# Editing an antibody against a thioredoxin family protein

The starting design is an antibody Fv set against a thioredoxin family protein from Priestia megaterium. Its CDR-H2 lies along a target helix bearing aspartates and a tyrosine, while CDR-H3 and the VL loops gather around a target loop carrying an arginine and a methionine.

Target sequence: MINITVFTQNNCRNCAPVKLYLNDITPTLENVEFKYVNLDEVLPEVKESYKAKHRLMAAPTILFFRNEHEMARTSGITAIDDFLDCLEYARNAK

Starting design: VH: EVQLVESGGGLVKPGGSLKLSCAASGFDVEDHDMSWVRQTPEKRLEWVAMIKVIADKIYYPDSVKGRFTISRDNAKNTLYLQMSSLRSEDTAMYYCARLSKINYFDYWGQGTLVTVSA VL: DIQMTQSPASQSASLGESVTITCLASQTIEEALAWYQQKPGKSPQLLIYAADKLEDGVPSRFSGSGSGTKFSFKISSLQAEDFVSYYCQQSYDYPWTFGGGTKLEIK

This is the structural model for those sequences.
């Protein structure tokens, strides 16, 4: 089981294309669980807590967890090209 | 203790080739994104190559693409930069650097000097 | 390519003063900016990542701020060892690029 958290924000040039890509491929994925967090839809202190805890610098940022351990991440528009590679790495890495 | 030690720099004529090495200790090169960064005589810093852990993806800026090749030998815990078709503008101090997961250079070597001159 | 314009190129200051260095990006880089210090004859060392986060072990007199295209780096209460060179670097998009550097000199 890989837990995938997708951080987005409002007025984010790359968020819509990445979300469309993820929506297209999600039905084909097994043993994954998605969580979407729009940083502008949480309280400001929660937003800052997420940014500090996960060292977020750009949107979207996609984090891949196995057993609550961050295995991989990708950000921005390159997330479309990197997503499946990150997922495979998260499944197979020690 | 993390250490990066570059070697292989020297004087080479334009059009020549040179292979740089970076011996790593205190961590395994296979577990970290690794990069080469150069500093020109004018003190400008330029990123020149990266190899990622994930899928061994490799990236270069256009200025060196097709002429430089980054690679690593995980058994020797060593990063390499093969340079060919060298030009005078490639004259620089070449640093081996380790990347954090959020793409900043958290450890650097001491550098090795490459001089390209007729 | 994202151009990073760093200013000033050189600045003089006295011990105990504060200085501010700026970097302007040619397009938004959100918070994907780092600041490095380079002592003469040494390789660069990371001070600040994600625009405003201090690397472990870096003195609190160093700080960063900014988002989007305009970023500031401040040193409060300058110490003798701070009179060296500083660089910003964006990691938002390839190729990753550095500012031109700022040399800080004791007055």

Residues are numbered sequentially along each chain, with no antibody numbering scheme. Every structure here, and every verdict on whether an edit helps, hurts or leaves binding alone, comes from computation rather than measurement. Each trial edits the current lead and is compared with it.

1. What does VH I54E do in CDR-H2? Ile54 rests against Asp85, Cys86 and Tyr89 on the target helix. The variant is predicted to bind far worse, and the starting design remains the current lead. No reliable pose emerges, so there are no new contacts to inspect. Glutamate probably costs the site its hydrophobic packing while bringing a negative charge close to the target's Asp85.

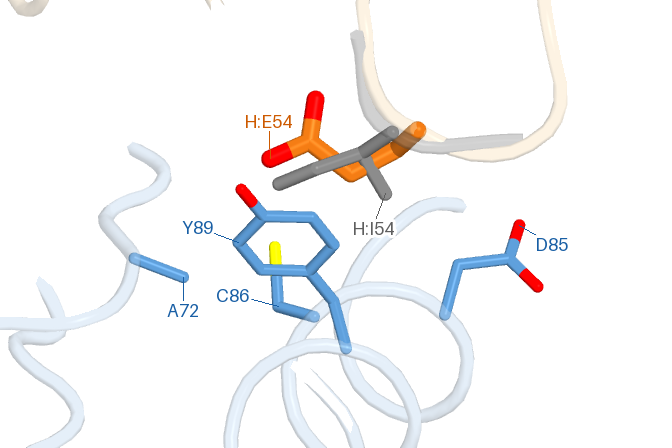
VH I54E, overlaid on the earlier design's pose near target Ala72, Asp85, Cys86 and Tyr89, with the old side chain gray, the new one orange and target residues blue. Each close-up shows one of several predicted models, with close polar atoms joined by dashes; the text follows the consensus of the predictions, so the two can differ.

2. How does VL Y49R play out in the framework? Tyr49 lies against the target's Arg55. Predicted binding is much worse, and the edit is dropped. The model cannot place this variant with confidence. An aromatic ring makes a good neighbor for arginine, whereas a second positive charge would plausibly repel it.

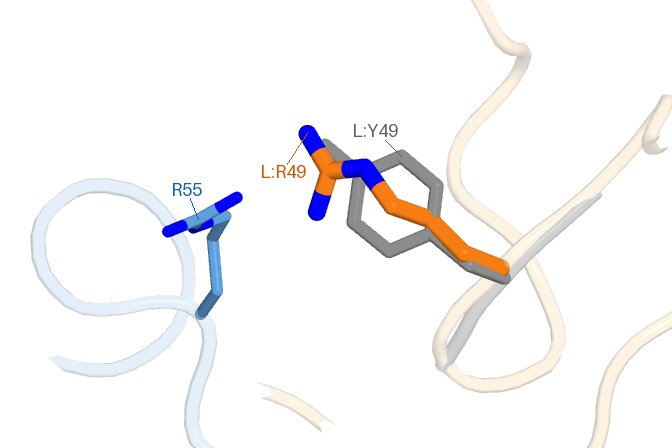
VL Y49R, overlaid on the earlier design's pose beside target Arg55.

3. What comes of VL E31D in CDR-L1? Glu31 touches the target's Met57, and their backbones share a hydrogen bond. This design is predicted to bind better and becomes the current lead. Asp31 keeps both interactions and adds a salt bridge to target Lys51. The charge is unchanged, so the shorter side chain may simply hold its carboxylate in a more useful place.

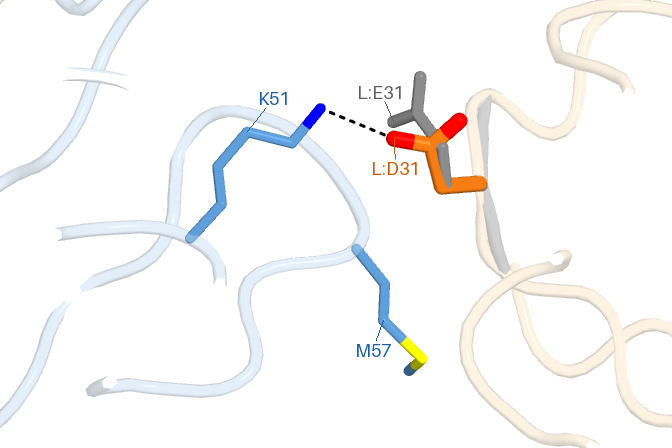
VL E31D with target Lys51 and Met57.

4. What about VL A32V, next door? Ala32 also sits against the target's Met57. The prediction is for better binding, so the current lead now carries Val32 along with Asp31. Valine still meets Met57, and its extra methyl groups probably fill the space there more snugly. Elsewhere, VL Tyr92 and Asp93 reach target Ile77, while VL Glu30 loses a hydrogen bond to target Gln9.

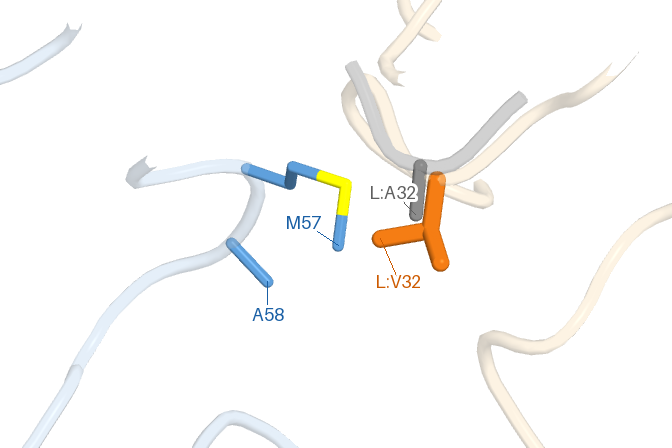
VL A32V with target Met57 and Ala58.

5. How does CDR-H3 respond to VH I102Y? Ile102 nestles among the target's Arg55, Met57 and Arg73. The variant is predicted to bind worse and is set aside. Tyrosine keeps the arginines but loses Met57, and the VL contacts with target Ile77 disappear. Hydrogen bonds from VL Glu30 to target Gln9 and from VL Tyr49 to target Arg55 apparently do not compensate. A long, flat ring seems a poorer fit for this spot.

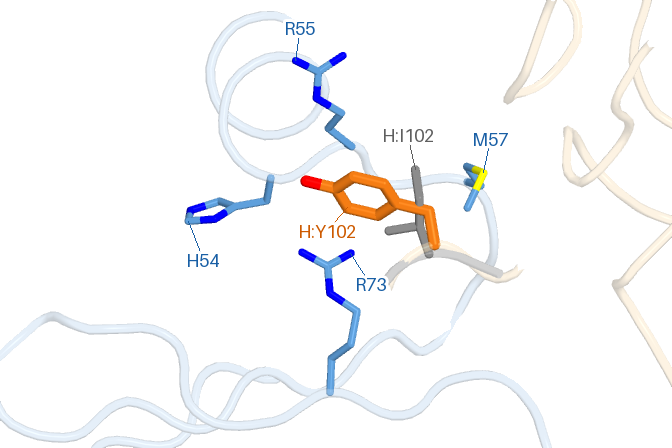
VH I102Y with target His54, Arg55, Met57 and Arg73.

6. What does VH I102L do at the same position? This swaps the isoleucine touching target Arg55, Met57 and Arg73 for its isomer. Binding is predicted to be worse, and Ile102 stays. Leucine reaches all the same partners, VH Tyr59 gains a hydrogen bond to target Asp82, and VL Tyr94 meets target Thr78, so the contacts do not explain the decline. Perhaps isoleucine's branch near the backbone gives a closer fit or steadies the loop.

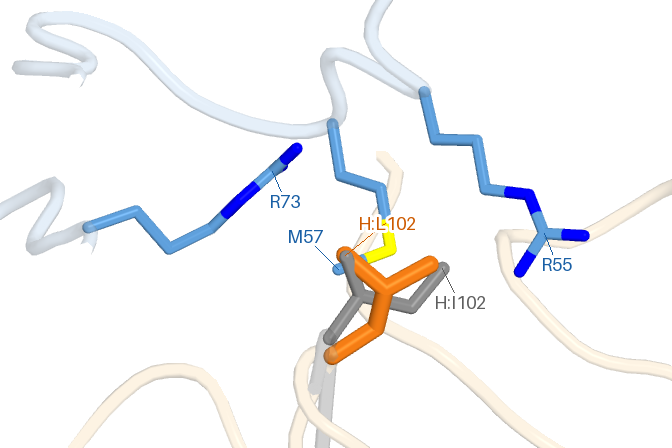
VH I102L with target Arg55, Met57 and Arg73.

7. Where does VL V32L take the design? Val32 in CDR-L1 presses against the target's Met57. Leucine is predicted to bind far worse, so valine is retained. The complex has no dependable pose. Since valine improved on alanine, the likely reading is a small space with room for a compact, branched side chain but not a longer one.

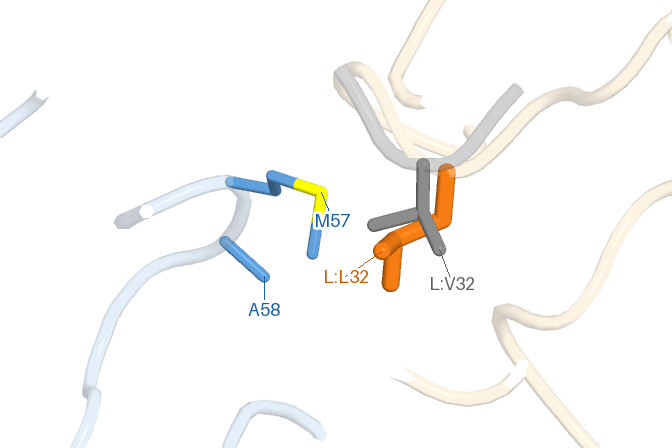
VL V32L with target Met57 and Ala58.

8. What is the effect of VH K57R in CDR-H2? Lys57 forms salt bridges with Asp82 and Asp85 on the target helix. The edited design is predicted to bind worse and is not kept. Arginine preserves those bridges and hydrogen-bonds to the backbone of target Asp81. VH Lys101 also bonds to the backbone of target Glu70, and VL Tyr49 touches target Arg55. Nothing here accounts for the loss, though the broader arginine tip may sit less comfortably between the aspartates.

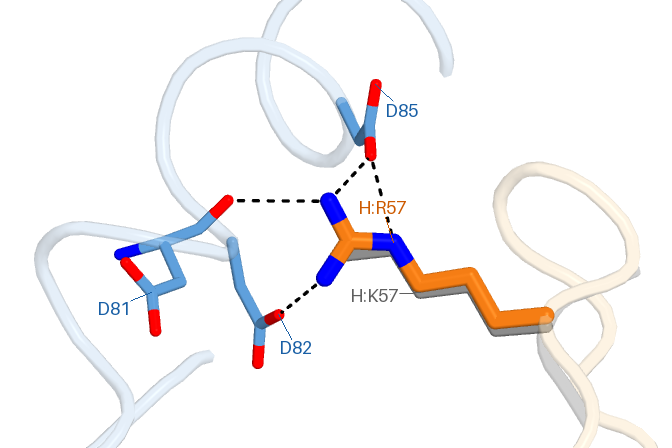
VH K57R with target Asp81, Asp82 and Asp85.

9. How does VL A50H fare in CDR-L2? Ala50 is another of the residues bordering the target's Met57. Predicted binding falls sharply, and the current lead is unchanged. No trustworthy pose is found. Histidine is much bulkier and more polar than alanine, and it probably crowds the space the methionine occupies.

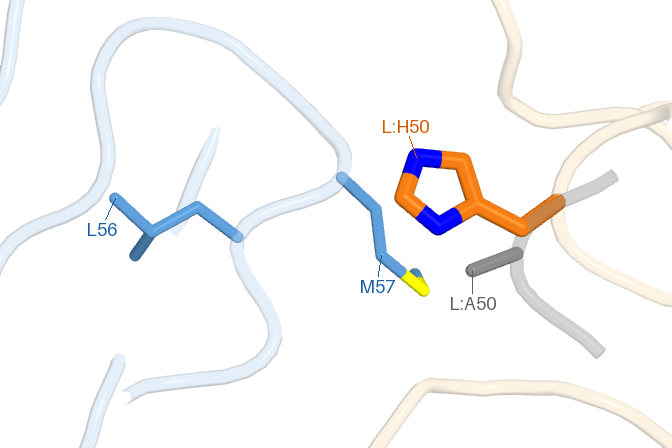
VL A50H with target Leu56 and Met57.

10. What happens with VL D93I in CDR-L3? Asp93 leans on the target's Ile77. The variant is predicted to bind worse, so aspartate stays. Ile93 makes no lasting contact with the target, and neighboring VL Tyr92 lets go of Ile77 too, although VL Tyr49 touches target Arg55. Pairing two isoleucines is chemically reasonable, but the edit may shift the loop so that they never meet.

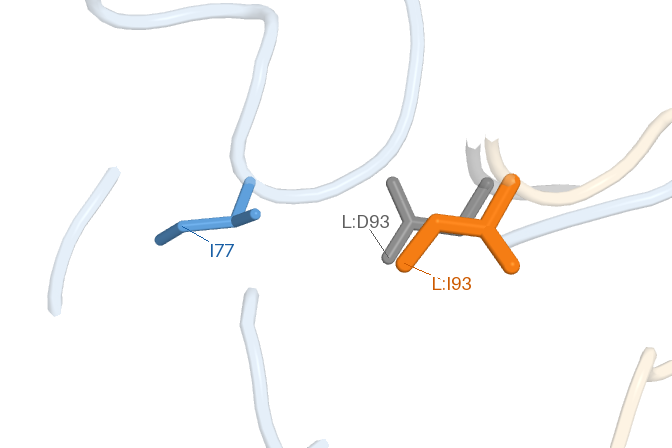
VL D93I with target Ile77.

11. What does VH Y59D bring to CDR-H2? Tyr59 only grazes the target's Asp82. Worse binding is predicted, and the edit is discarded. Asp59 finds no stable partner on the target, and VL Tyr92 and Asp93 lose target Ile77, while VH Lys52 picks up a salt bridge to target Asp82. As with VH I54E, adding negative charge near this acidic helix is a plausible source of trouble.

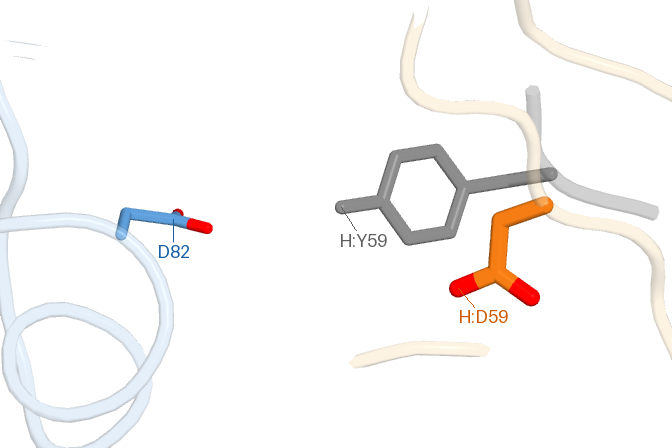
VH Y59D with target Asp82.

12. How does CDR-L1 take VL E30G? Glu30 lies against the target's Ala58 and hydrogen-bonds to the backbone of target Ala59. This variant is predicted to bind much worse, and Glu30 remains. Its placement on the target is too uncertain to read. Glycine removes the side chain and makes the backbone more flexible, either of which could loosen the hold on the target loop.

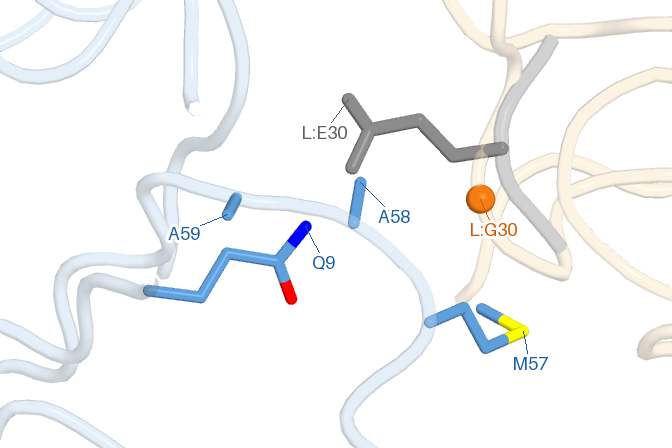
VL E30G with target Gln9, Met57, Ala58 and Ala59.

13. What follows from VH Y104F in CDR-H3? Tyr104 has no consistent contact with the target. The design is predicted to bind better, and Phe104 joins the two VL edits in the current lead. The ring now touches target Met57, probably because it can settle beside that nonpolar side chain once there is no hydroxyl to bury. VL Tyr92 and Asp93 lose target Ile77, which suggests those contacts are dispensable.

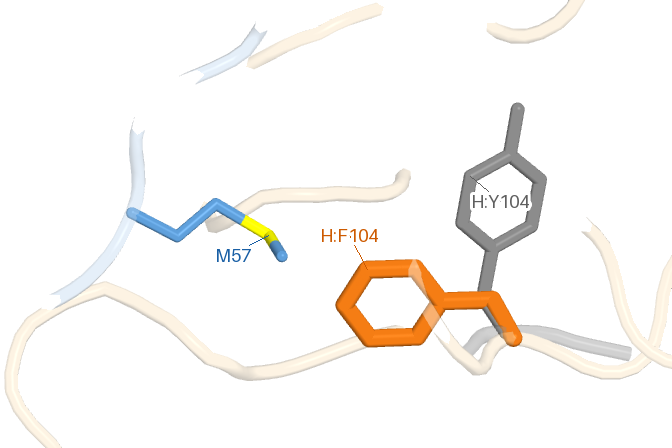
VH Y104F with target Met57.

14. What does the charge reversal VH K101D do in CDR-H3? Lys101 just brushes the target's Arg55 and Arg73. Predicted binding is about the same, so the current lead keeps lysine. Asp101 forms a salt bridge with Arg55 but also sits near the like charge of target Glu70, and the two effects may cancel. The VL contacts with target Ile77 return, with no net gain.

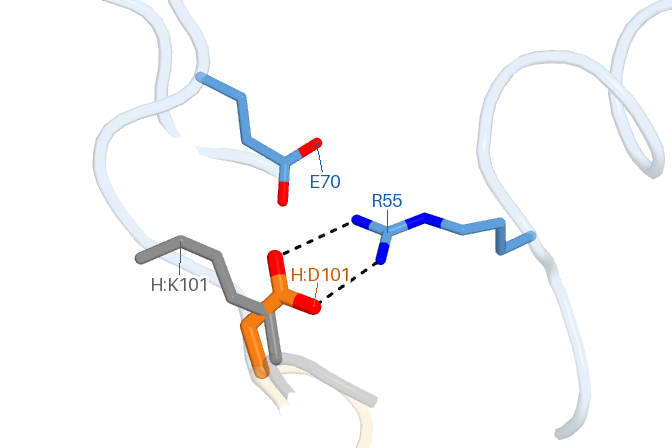
VH K101D with target Arg55 and Glu70.

15. What results from VH F104G? Phe104 sits against the target's Met57. Glycine is predicted to bind far worse, and phenylalanine is retained. Gly104 has no sustained hold on the target, and VH Ile102 loses target Met57 and Arg73 as well. The ring therefore seems to support the shape of CDR-H3, a job tyrosine could also have done without steadily touching the target.

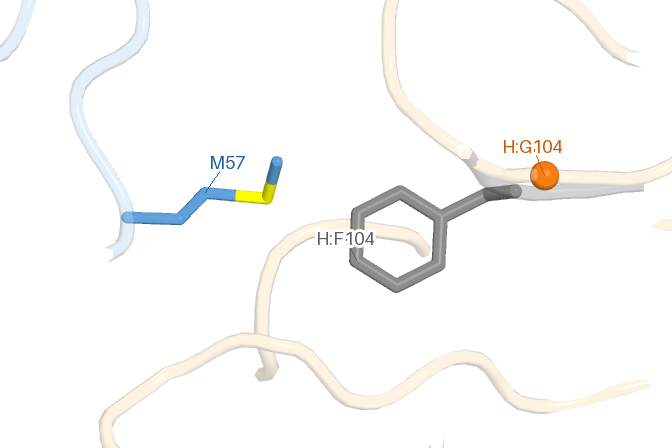
VH F104G with target Met57.

16. How does VH D31E work out in CDR-H1? Asp31 makes only glancing contact with Lys94, the target's last residue. The prediction shows essentially no change in binding, and the edit is not adopted. Glu31 forms no persistent contact with the target. This position probably lies too far toward the edge for side-chain length to matter much.

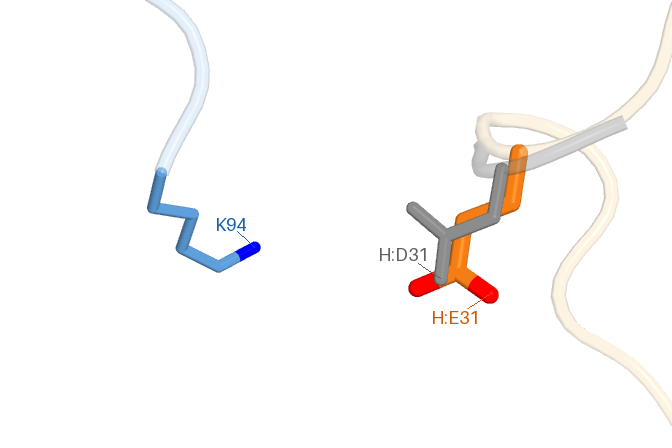
VH D31E with target Lys94.

17. What does VH I102G do to CDR-H3? Ile102 still contacts the target's Arg55, Met57 and Arg73 in the current lead. Binding is predicted to be far worse, so isoleucine stays. Glycine scarcely reaches Met57 and loses the arginines, likely leaving a gap in the interface. VL Tyr49 gains target Arg55, and VL Tyr92 and Asp93 regain target Ile77, but these appear to be poor substitutes.

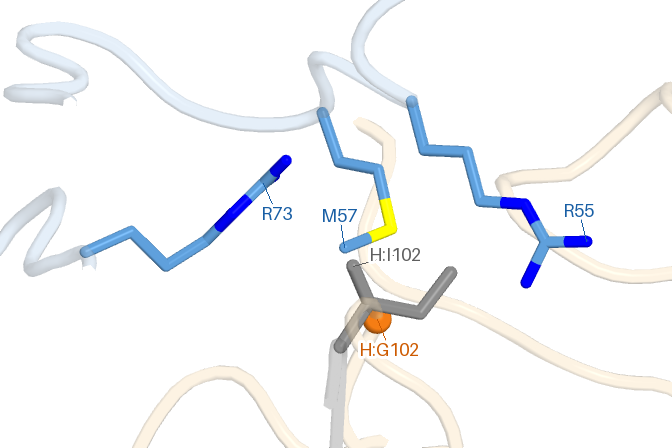
VH I102G with target Arg55, Met57 and Arg73.

18. And what of VH I102P? It replaces the same isoleucine, amid target Arg55, Met57 and Arg73. The variant is predicted to bind far worse and is not carried forward. Proline touches Arg55 and Met57 but misses Arg73, while VL Tyr92 picks up target Ile77. Its short ring may underfill the site and constrain the backbone. Together with tyrosine, leucine and glycine, this suggests the position depends on shape as well as hydrophobicity.

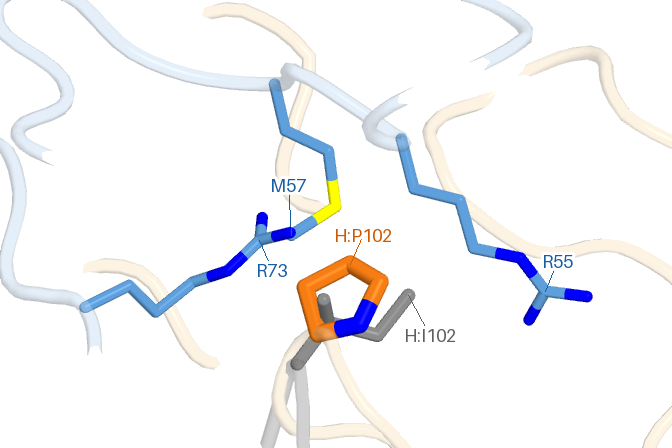
VH I102P with target Arg55, Met57 and Arg73.

The best design overall combines VL E31D, VL A32V and VH Y104F. It is predicted to bind far better than the start, with a confidently modelled interface. All three edited residues touch the target's Met57. In this final model, VL Glu30 again hydrogen-bonds to target Gln9, while the VL Asp31 salt bridge to target Lys51 does not appear, so that bridge is an uncertain explanation for the gain from E31D.

Final design: VH: EVQLVESGGGLVKPGGSLKLSCAASGFDVEDHDMSWVRQTPEKRLEWVAMIKVIADKIYYPDSVKGRFTISRDNAKNTLYLQMSSLRSEDTAMYYCARLSKINFFDYWGQGTLVTVSA VL: DIQMTQSPASQSASLGESVTITCLASQTIEDVLAWYQQKPGKSPQLLIYAADKLEDGVPSRFSGSGSGTKFSFKISSLQAEDFVSYYCQQSYDYPWTFGGGTKLEIK

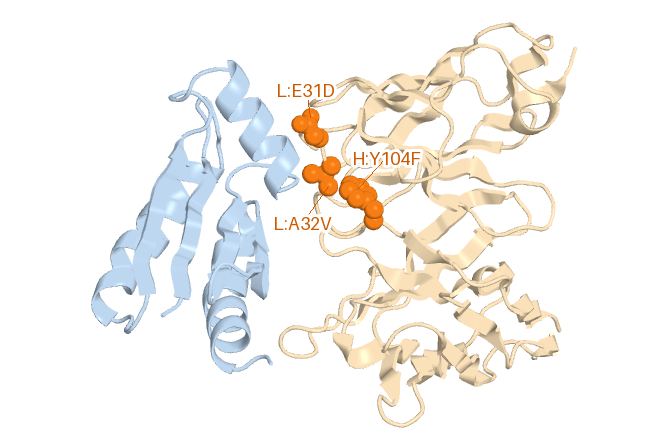
The whole final complex, with the target pale blue, the binder pale orange and side chains that differ from the start shown as orange spheres.

So what does this target want from a binder? The predictions favor a close, mostly nonpolar fit around its Met57: valine at VL 32, a small alanine at VL 50, phenylalanine at VH 104, and isoleucine at VH 102, which also spans target Arg55 and Arg73. Along the same target loop, they favor aspartate at VL 31, glutamate at VL 30 and tyrosine at VL 49. On the target helix, they favor isoleucine at VH 54 against Cys86 and Tyr89, and lysine at VH 57 facing Asp82 and Asp85. VH 31 and VH 101 each tolerate the one substitution tried.

The predictions argue against negative charge beside the acidic helix, positive charge at VL 49, extra bulk at VL 32 or VL 50, isoleucine at VL 93, and glycine at VL 30, VH 102 or VH 104. Even conservative swaps need checking, since leucine at VH 102 and arginine at VH 57 keep their contacts yet are predicted to bind worse.